# Fitting a nanobody to a sigma factor

A phenylalanine on one of the target's helices sits among several side chains of the starting nanobody. The target is an RNA polymerase sigma factor from Eubacteriales, possibly a single domain of it. All structures and effects here come from computer prediction, and none is measured.

Target: MSEEIENITYFSKTDLLHEIILDEEKNALWNALRKLSDKKREVILLQYFAGFDQRKIAAVLQITPENVRILSYRAKKELKKLLGGERKL

Starting nanobody: EVQLVESGGGLVQPGGSLRLSCAASDYTGSLAIIGWYRQAPGKGREFVAAILRTGLTVYADSVKGRFTISRDNSKNTVYLQMNSLRAEDTAVYYCAAVDLSSLSKIYWGQGTQVTVSS

The predicted pose of the binder on its target:
Amino acid sequence: MSEEIENITYFSKTDLLHEIILDEEKNALWNALRKLSDKKREVILLQYFAGFDQRKIAAVLQITPENVRILSYRAKKELKKLLGGERKL
Amino acid sequence: EVQLVESGGGLVQPGGSLRLSCAASDYTGSLAIIGWYRQAPGKGREFVAAILRTGLTVYADSVKGRFTISRDNSKNTVYLQMNSLRAEDTAVYYCAAVDLSSLSKIYWGQGTQVTVSS
Repeated sequence: MSEEIENITYFSKTDLLHEIILDEEKNALWNALRKLSDKKREVILLQYFAGFDQRKIAAVLQITPENVRILSYRAKKELKKLLGGERKL
Repeated sequence: EVQLVESGGGLVQPGGSLRLSCAASDYTGSLAIIGWYRQAPGKGREFVAAILRTGLTVYADSVKGRFTISRDNSKNTVYLQMNSLRAEDTAVYYCAAVDLSSLSKIYWGQGTQVTVSS
């Protein structure tokens, strides 16, 4: 069986994000986030951790909403490759 | 392991101020983001404010201009200065942080009650 560290994300007992981090795909997502560039990681964190829409992310990062869309797309594409590469198929 | 320790909650009148603190004790890694959520009775937990590893600060629209998040440069301590408090700010405030230097672990504080009442 896989080692617990690779397959389990640690949580506090009353953790708000518990449901999105419990399963193996979500743990692999967090590991892939470490490999993204700072800008792509920031877009993903603002989108999913803070819950911001593209216009608010654009204002915060001082870029255009179109650039946010592109960065988000590229970040998700990189995450998909990294997650696919971590699977043993 | 790393604990997030919150302080500064309490009872305050409308228009008043409070300052919350969140300290990460025994922590030697790098946090990708640290910030605050809140949960009012009968409602879902909502984002309040955060500061990213790069120093970027972000706020929910409902608190922008009234709340200020800051970080102590010498320690892993984050402050939430809450001004012009309103009854709708009444909630349990939770410190939360993401560490991407180990296993993408999420740390949560125990929560601190903020009550805005006449």

Numbering runs sequentially along each chain, without an antibody scheme. The phenylalanine is target F49, contacted by nanobody I33, Y37, A96 and V98. Every substitution is in the nanobody, and each mutant is built on and compared with the incumbent, the best design so far.

## Mutant 1

Problem: In CDR2, L52 and T54 both rest against target E42, and T54 hydrogen-bonds to it. What do L52→N and T54→N do together?

Solution: Predicted binding is weaker, and no reliable pose emerges. Asparagine can donate hydrogen bonds but may lack the nonpolar surface needed here. Neither substitution can be blamed alone.

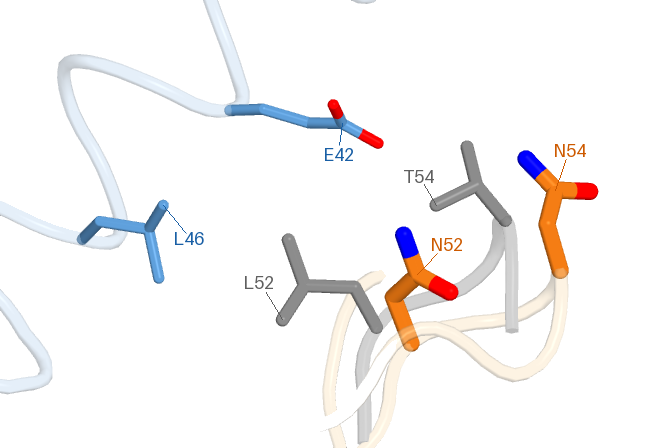
L52→N and T54→N overlaid on the earlier pose near target E42 and L46, with old side chains gray, new ones orange and target residues blue. These views use one predicted model apiece and draw its polar contacts as dashes; the description keeps to bonds found in a majority of the models.

## Mutant 2

Problem: S102 in CDR3 has no consistent contact with the target. What follows from S102→F?

Solution: Computed binding is essentially unchanged. The ring finds no lasting partner either, so the incumbent stays.

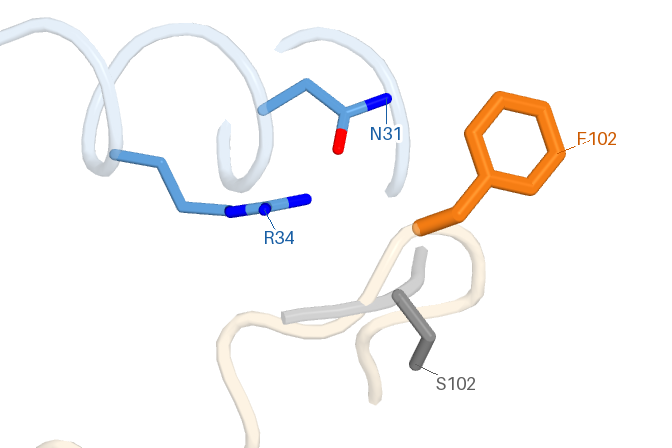
S102→F near target N31 and R34, with the old binder overlaid on the new pose.

## Mutant 3

Problem: In CDR3, L100 lies against target W30, while S104 has no stable contact. How does L100→R with S104→N fare?

Solution: The pair is expected to reduce affinity, and its placement is uncertain. A positive charge may suit this spot poorly, given target R34 and R41 nearby, but neither substitution is isolated.

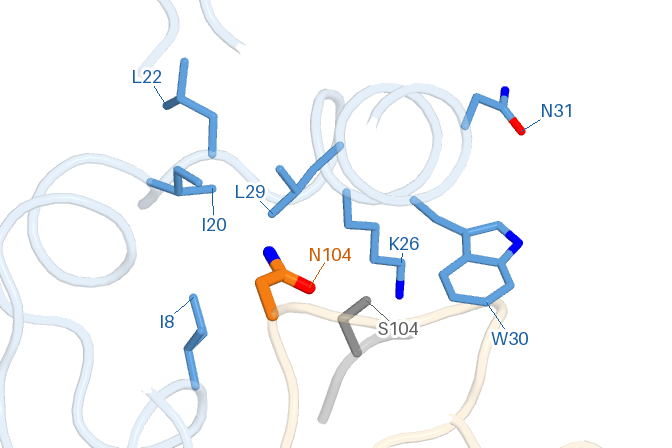
S104→N with nearby target residues, including K26, W30 and N31.

## Mutant 4

Problem: L56 in CDR2 leans on target V60. What is the effect of L56→Y?

Solution: Computed binding goes down. With no dependable pose, the cause is unclear, though a rigid ring may fit against valine less well than leucine does.

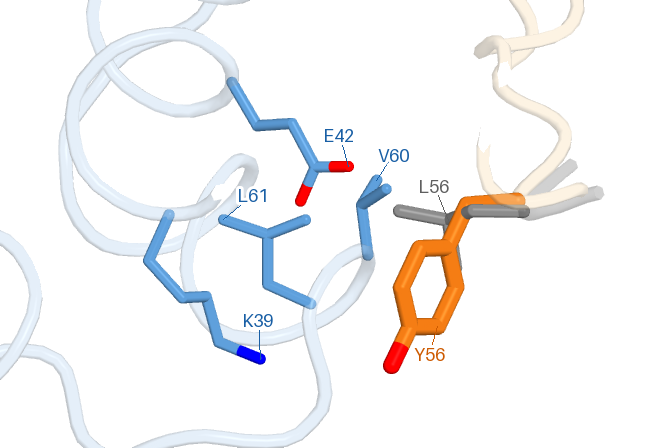
L56→Y near target K39, E42, V60 and L61.

## Mutant 5

Problem: K105 in CDR3 makes no sustained target contact. What happens with K105→G?

Solution: Predicted binding is stronger, and this mutant becomes the incumbent. The pose shifts, with G105 only grazing target W30. So faint a contact hardly explains the gain; glycine may instead let the loop adopt a better shape.

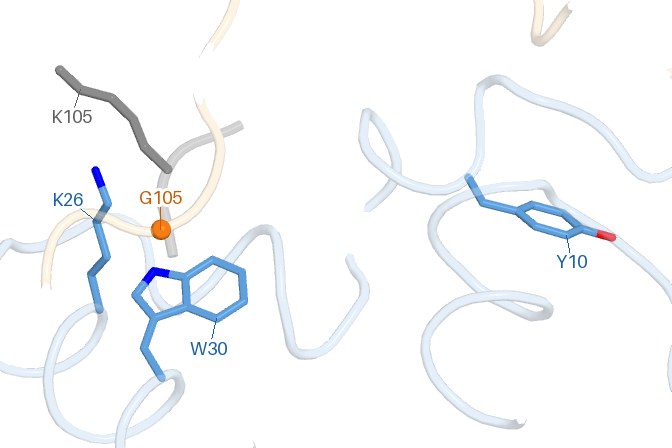
K105→G near target Y10, K26 and W30.

## Mutant 6

Problem: A32 in CDR1 just brushes target L45. How does A32→L compare?

Solution: It is predicted to impair binding. L32 presses against target R41 and L45, but nanobody R53 loses its salt bridge to target D38 and moves away from the like-charged R41. The added bulk probably displaces neighbors.

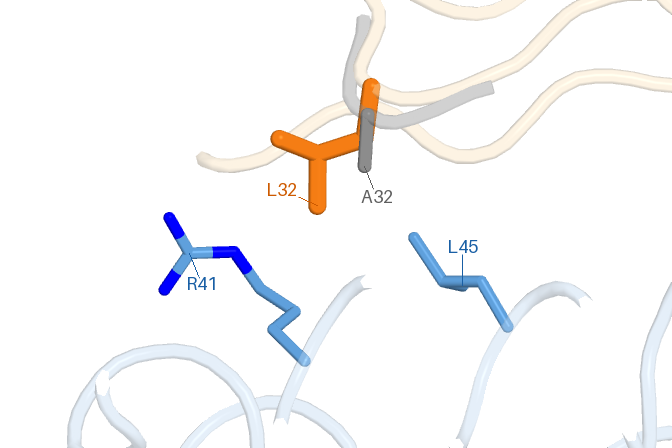
A32→L beside target R41 and L45.

## Mutant 7

Problem: L56 contacts target V60, and A97 in CDR3 skims target F49. What comes of L56→N with A97→M?

Solution: Computed binding goes down. In a shifted pose, N56 scarcely reaches target V60 and L61, and M97 has no steady partner. Nanobody L52 leaves target E42, and nanobody Y59 loses its backbone hydrogen bond to target K56. Together with mutant 4, this suggests leucine suits position 56, although M97 may share the blame.

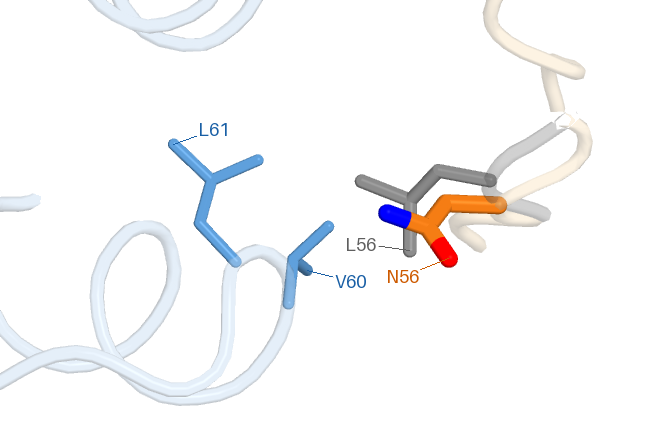
L56→N beside target V60 and L61.

## Mutant 8

Problem: In the incumbent, L100 lies against target R34 and R41, with a backbone hydrogen bond to R34. What does L100→Y do?

Solution: Predicted binding holds about level, so leucine stays. Y100 contacts target L33, R34 and R41 and hydrogen-bonds to R41. The backbone bond disappears, as does the salt bridge from nanobody R53 to target D38, so gains and losses may cancel.

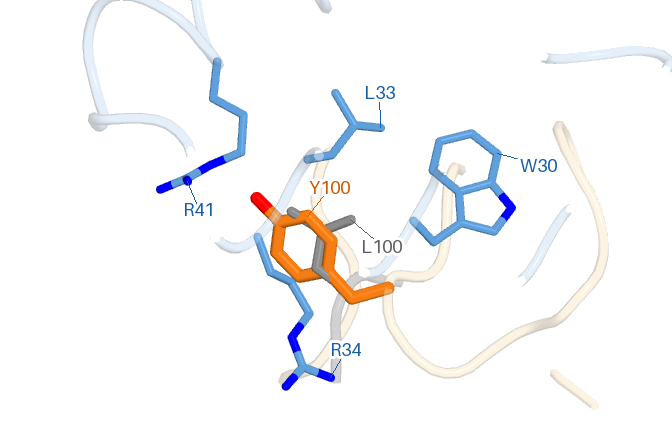
L100→Y among target W30, L33, R34 and R41.

## Mutant 9

Problem: A96 in CDR3 sits against target F49. What results from A96→I?

Solution: The substitution is expected to reduce affinity. I96 still meets the ring, but the pose moves and nanobody L52 parts from target E42. A branched side chain probably needs more room than is available.

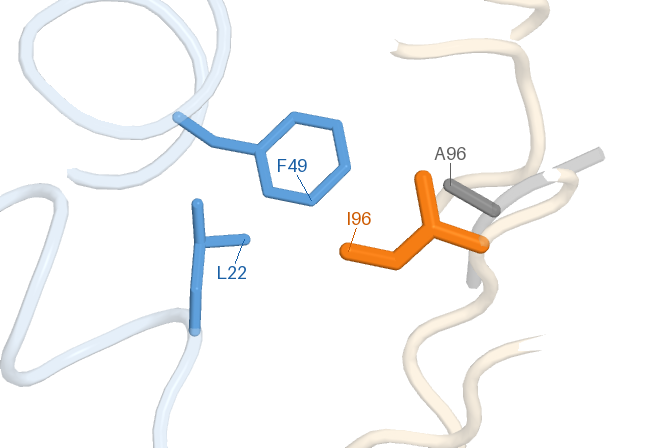
A96→I near target L22 and F49.

## Mutant 10

Problem: S104 lightly touches target K26 and W30. How does S104→P fare?

Solution: Computed binding goes up, and proline joins G105 in the incumbent. In an adjusted pose, P104 rests on target W30, and nanobody S101 gains a backbone hydrogen bond to target R34. Proline packs well on aromatic rings and restricts the backbone, and both properties may help.

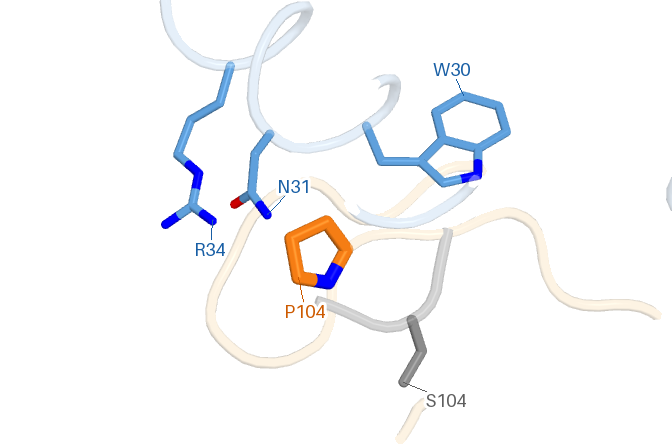
S104→P near target W30, N31 and R34, with the old binder overlaid on the new pose.

## Mutant 11

Problem: L100 now contacts target W30, L33, R34 and R41, while S101 bonds through its backbone to R34. What do L100→F and S101→F do?

Solution: Predicted binding is weaker. F100 meets target W30, L33, R41 and L45 and forms a backbone bond to R34, while F101 packs against R34 without its former bond. Nanobody I106 trades target F49 for L17. Since tyrosine is tolerated at 100, the trouble may be F101 or two adjacent rings.

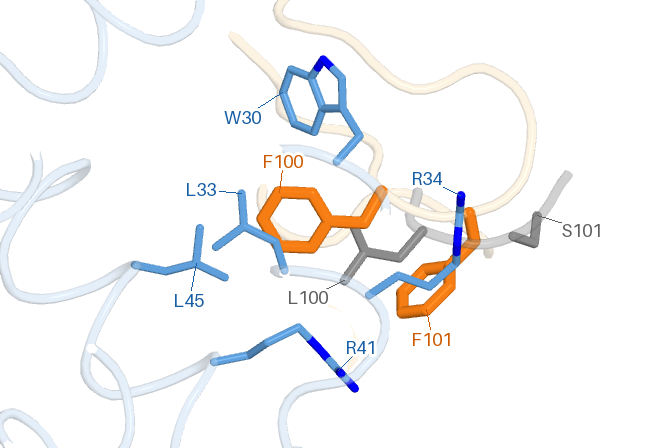
L100→F and S101→F among target W30, L33, R34, R41 and L45.

## Mutant 12

Problem: A32 grazes target L45, and A96 contacts target F49. What follows from A32→L with A96→G?

Solution: Computed binding goes down sharply. L32 again reaches target R41 and L45, G96 hardly touches F49, and nanobody L100 loses target R41. Crowding and a missing methyl group may both contribute, but A96→G is not tested alone.

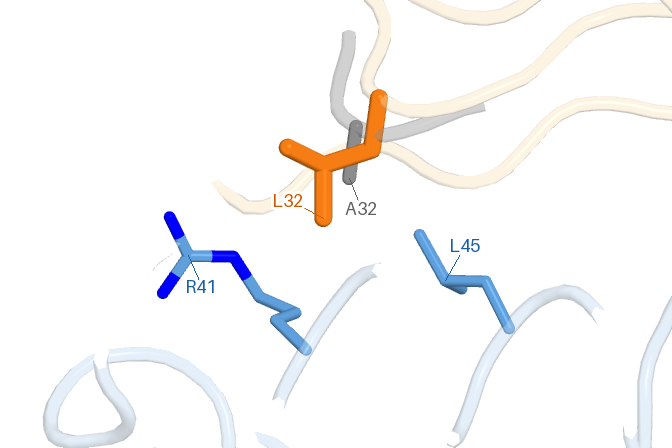
A32→L beside target R41 and L45.

## Mutant 13

Problem: G35 in CDR1 makes faint contact with target F49. What is the effect of G35→R?

Solution: Predicted binding is much weaker, with no trustworthy pose. A long, charged side chain probably cannot fit where the target's ring approaches so closely.

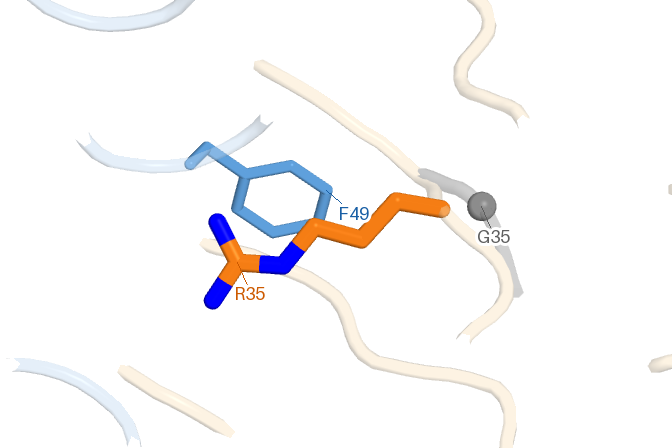
G35→R near target F49, with the mutant overlaid on the earlier pose.

## Mutant 14

Problem: I33 in CDR1 rests on target L45 and F49. How does I33→T compare?

Solution: It is predicted to impair binding severely. T33 keeps F49 but loses L45, and nanobody L100 slips off target L33. Threonine is branched like isoleucine, but likely too short and polar for this hydrophobic patch.

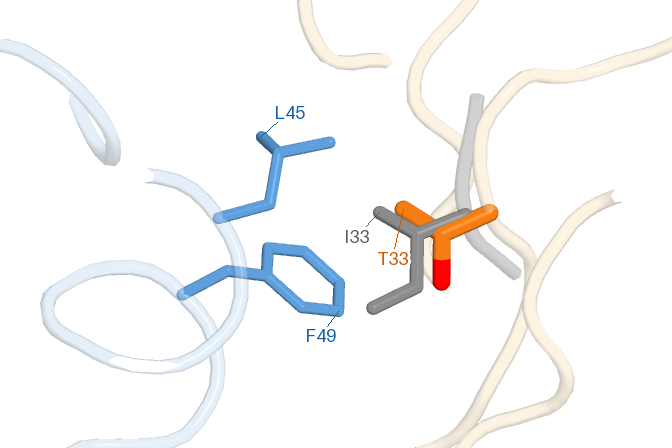
I33→T beside target L45 and F49.

## Mutant 15

Problem: R53 in CDR2 forms a salt bridge with target D38 and lies near the like-charged target R41. L100 contacts target W30, L33, R34 and R41. What happens with R53→L and L100→S?

Solution: Together they are expected to reduce affinity greatly. Neither new residue holds a contact, the pose changes, and nanobody I106 loses target W30. Serine is probably too small to replace leucine, though the lost salt bridge may also matter.

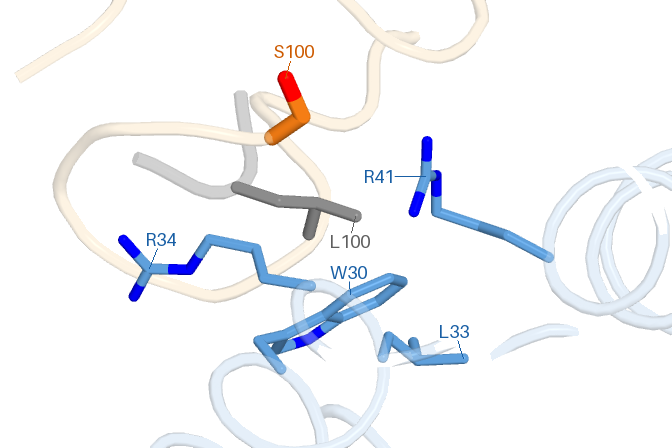
L100→S near target W30, L33, R34 and R41.

## Mutant 16

Problem: G105 brushes target W30. What does G105→V do?

Solution: Computed binding goes down steeply. The pose shifts, leaving V105 in marginal contact with target Y48. Nanobody L100 loses target R41, and nanobody S101 loses its bond to target R34. Glycine outperforms both lysine and valine, suggesting that the loop needs its flexibility or small size.

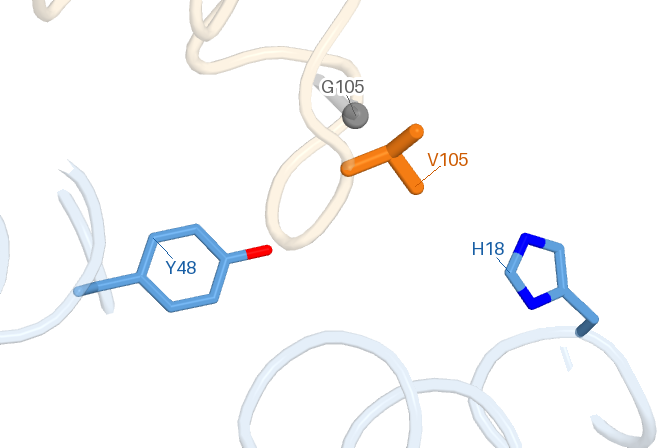
G105→V near target H18 and Y48, with the old binder overlaid on the new pose.

## Mutant 17

Problem: T54 now only skims target E42, while V98 in CDR3 contacts target W30, L45 and F49. What comes of T54→S with V98→I?

Solution: The pair is predicted to improve binding, and both substitutions are kept. S54 hydrogen-bonds to target E42, and I98 packs against W30 and F49, though no longer L45. A better-placed hydroxyl or a fuller hydrophobic fit could be responsible; their shares are unknown.

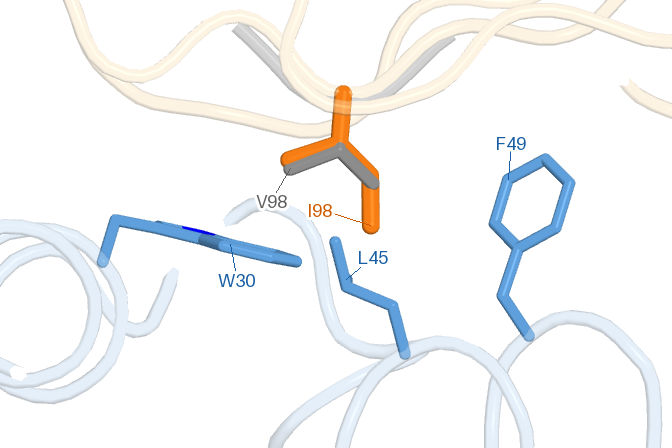
V98→I among target W30, L45 and F49.

## The resulting design

Mutant 17 is the best overall, carrying T54→S, V98→I, S104→P and K105→G. Its predicted binding is much stronger than the starting nanobody's, and its modelled interface is moderately confident.

Final nanobody: EVQLVESGGGLVQPGGSLRLSCAASDYTGSLAIIGWYRQAPGKGREFVAAILRSGLTVYADSVKGRFTISRDNSKNTVYLQMNSLRAEDTAVYYCAAIDLSSLPGIYWGQGTQVTVSS

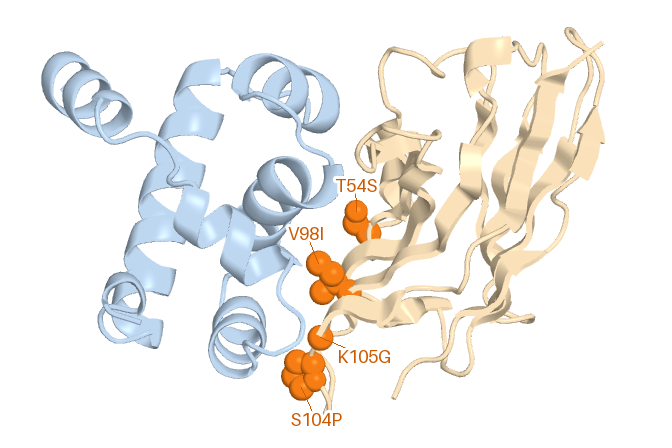
The whole final complex, with the target pale blue, the binder pale orange and side chains that differ from the start as orange spheres.

## What this target wants

The predictions favor a close, largely hydrophobic fit around target F49, supplied by nanobody I33, Y37, F47, A96, I98 and I106. Small residues belong alongside: alanine at 32 and 96, and glycine at 35.

Around target W30 and R34, they favor a substantial uncharged side chain at nanobody position 100, proline at 104 and glycine at 105, with backbone hydrogen bonds from 100 and 101 to R34.

Nanobody L52, L56 and V58 cover target L46, F52 and V60 between them. Polar links join nanobody S54 to target E42, the Y37 side chain to the target F49 backbone, and nanobody Y59 and D61 to target K56. The final model lacks the salt bridge to target D38, so it appears dispensable.

The predictions disfavor added bulk at nanobody positions 32, 35, 96 and 105, a short polar residue at 33, and tyrosine at 56. Extra contacts seem to help only when the neighboring ones survive.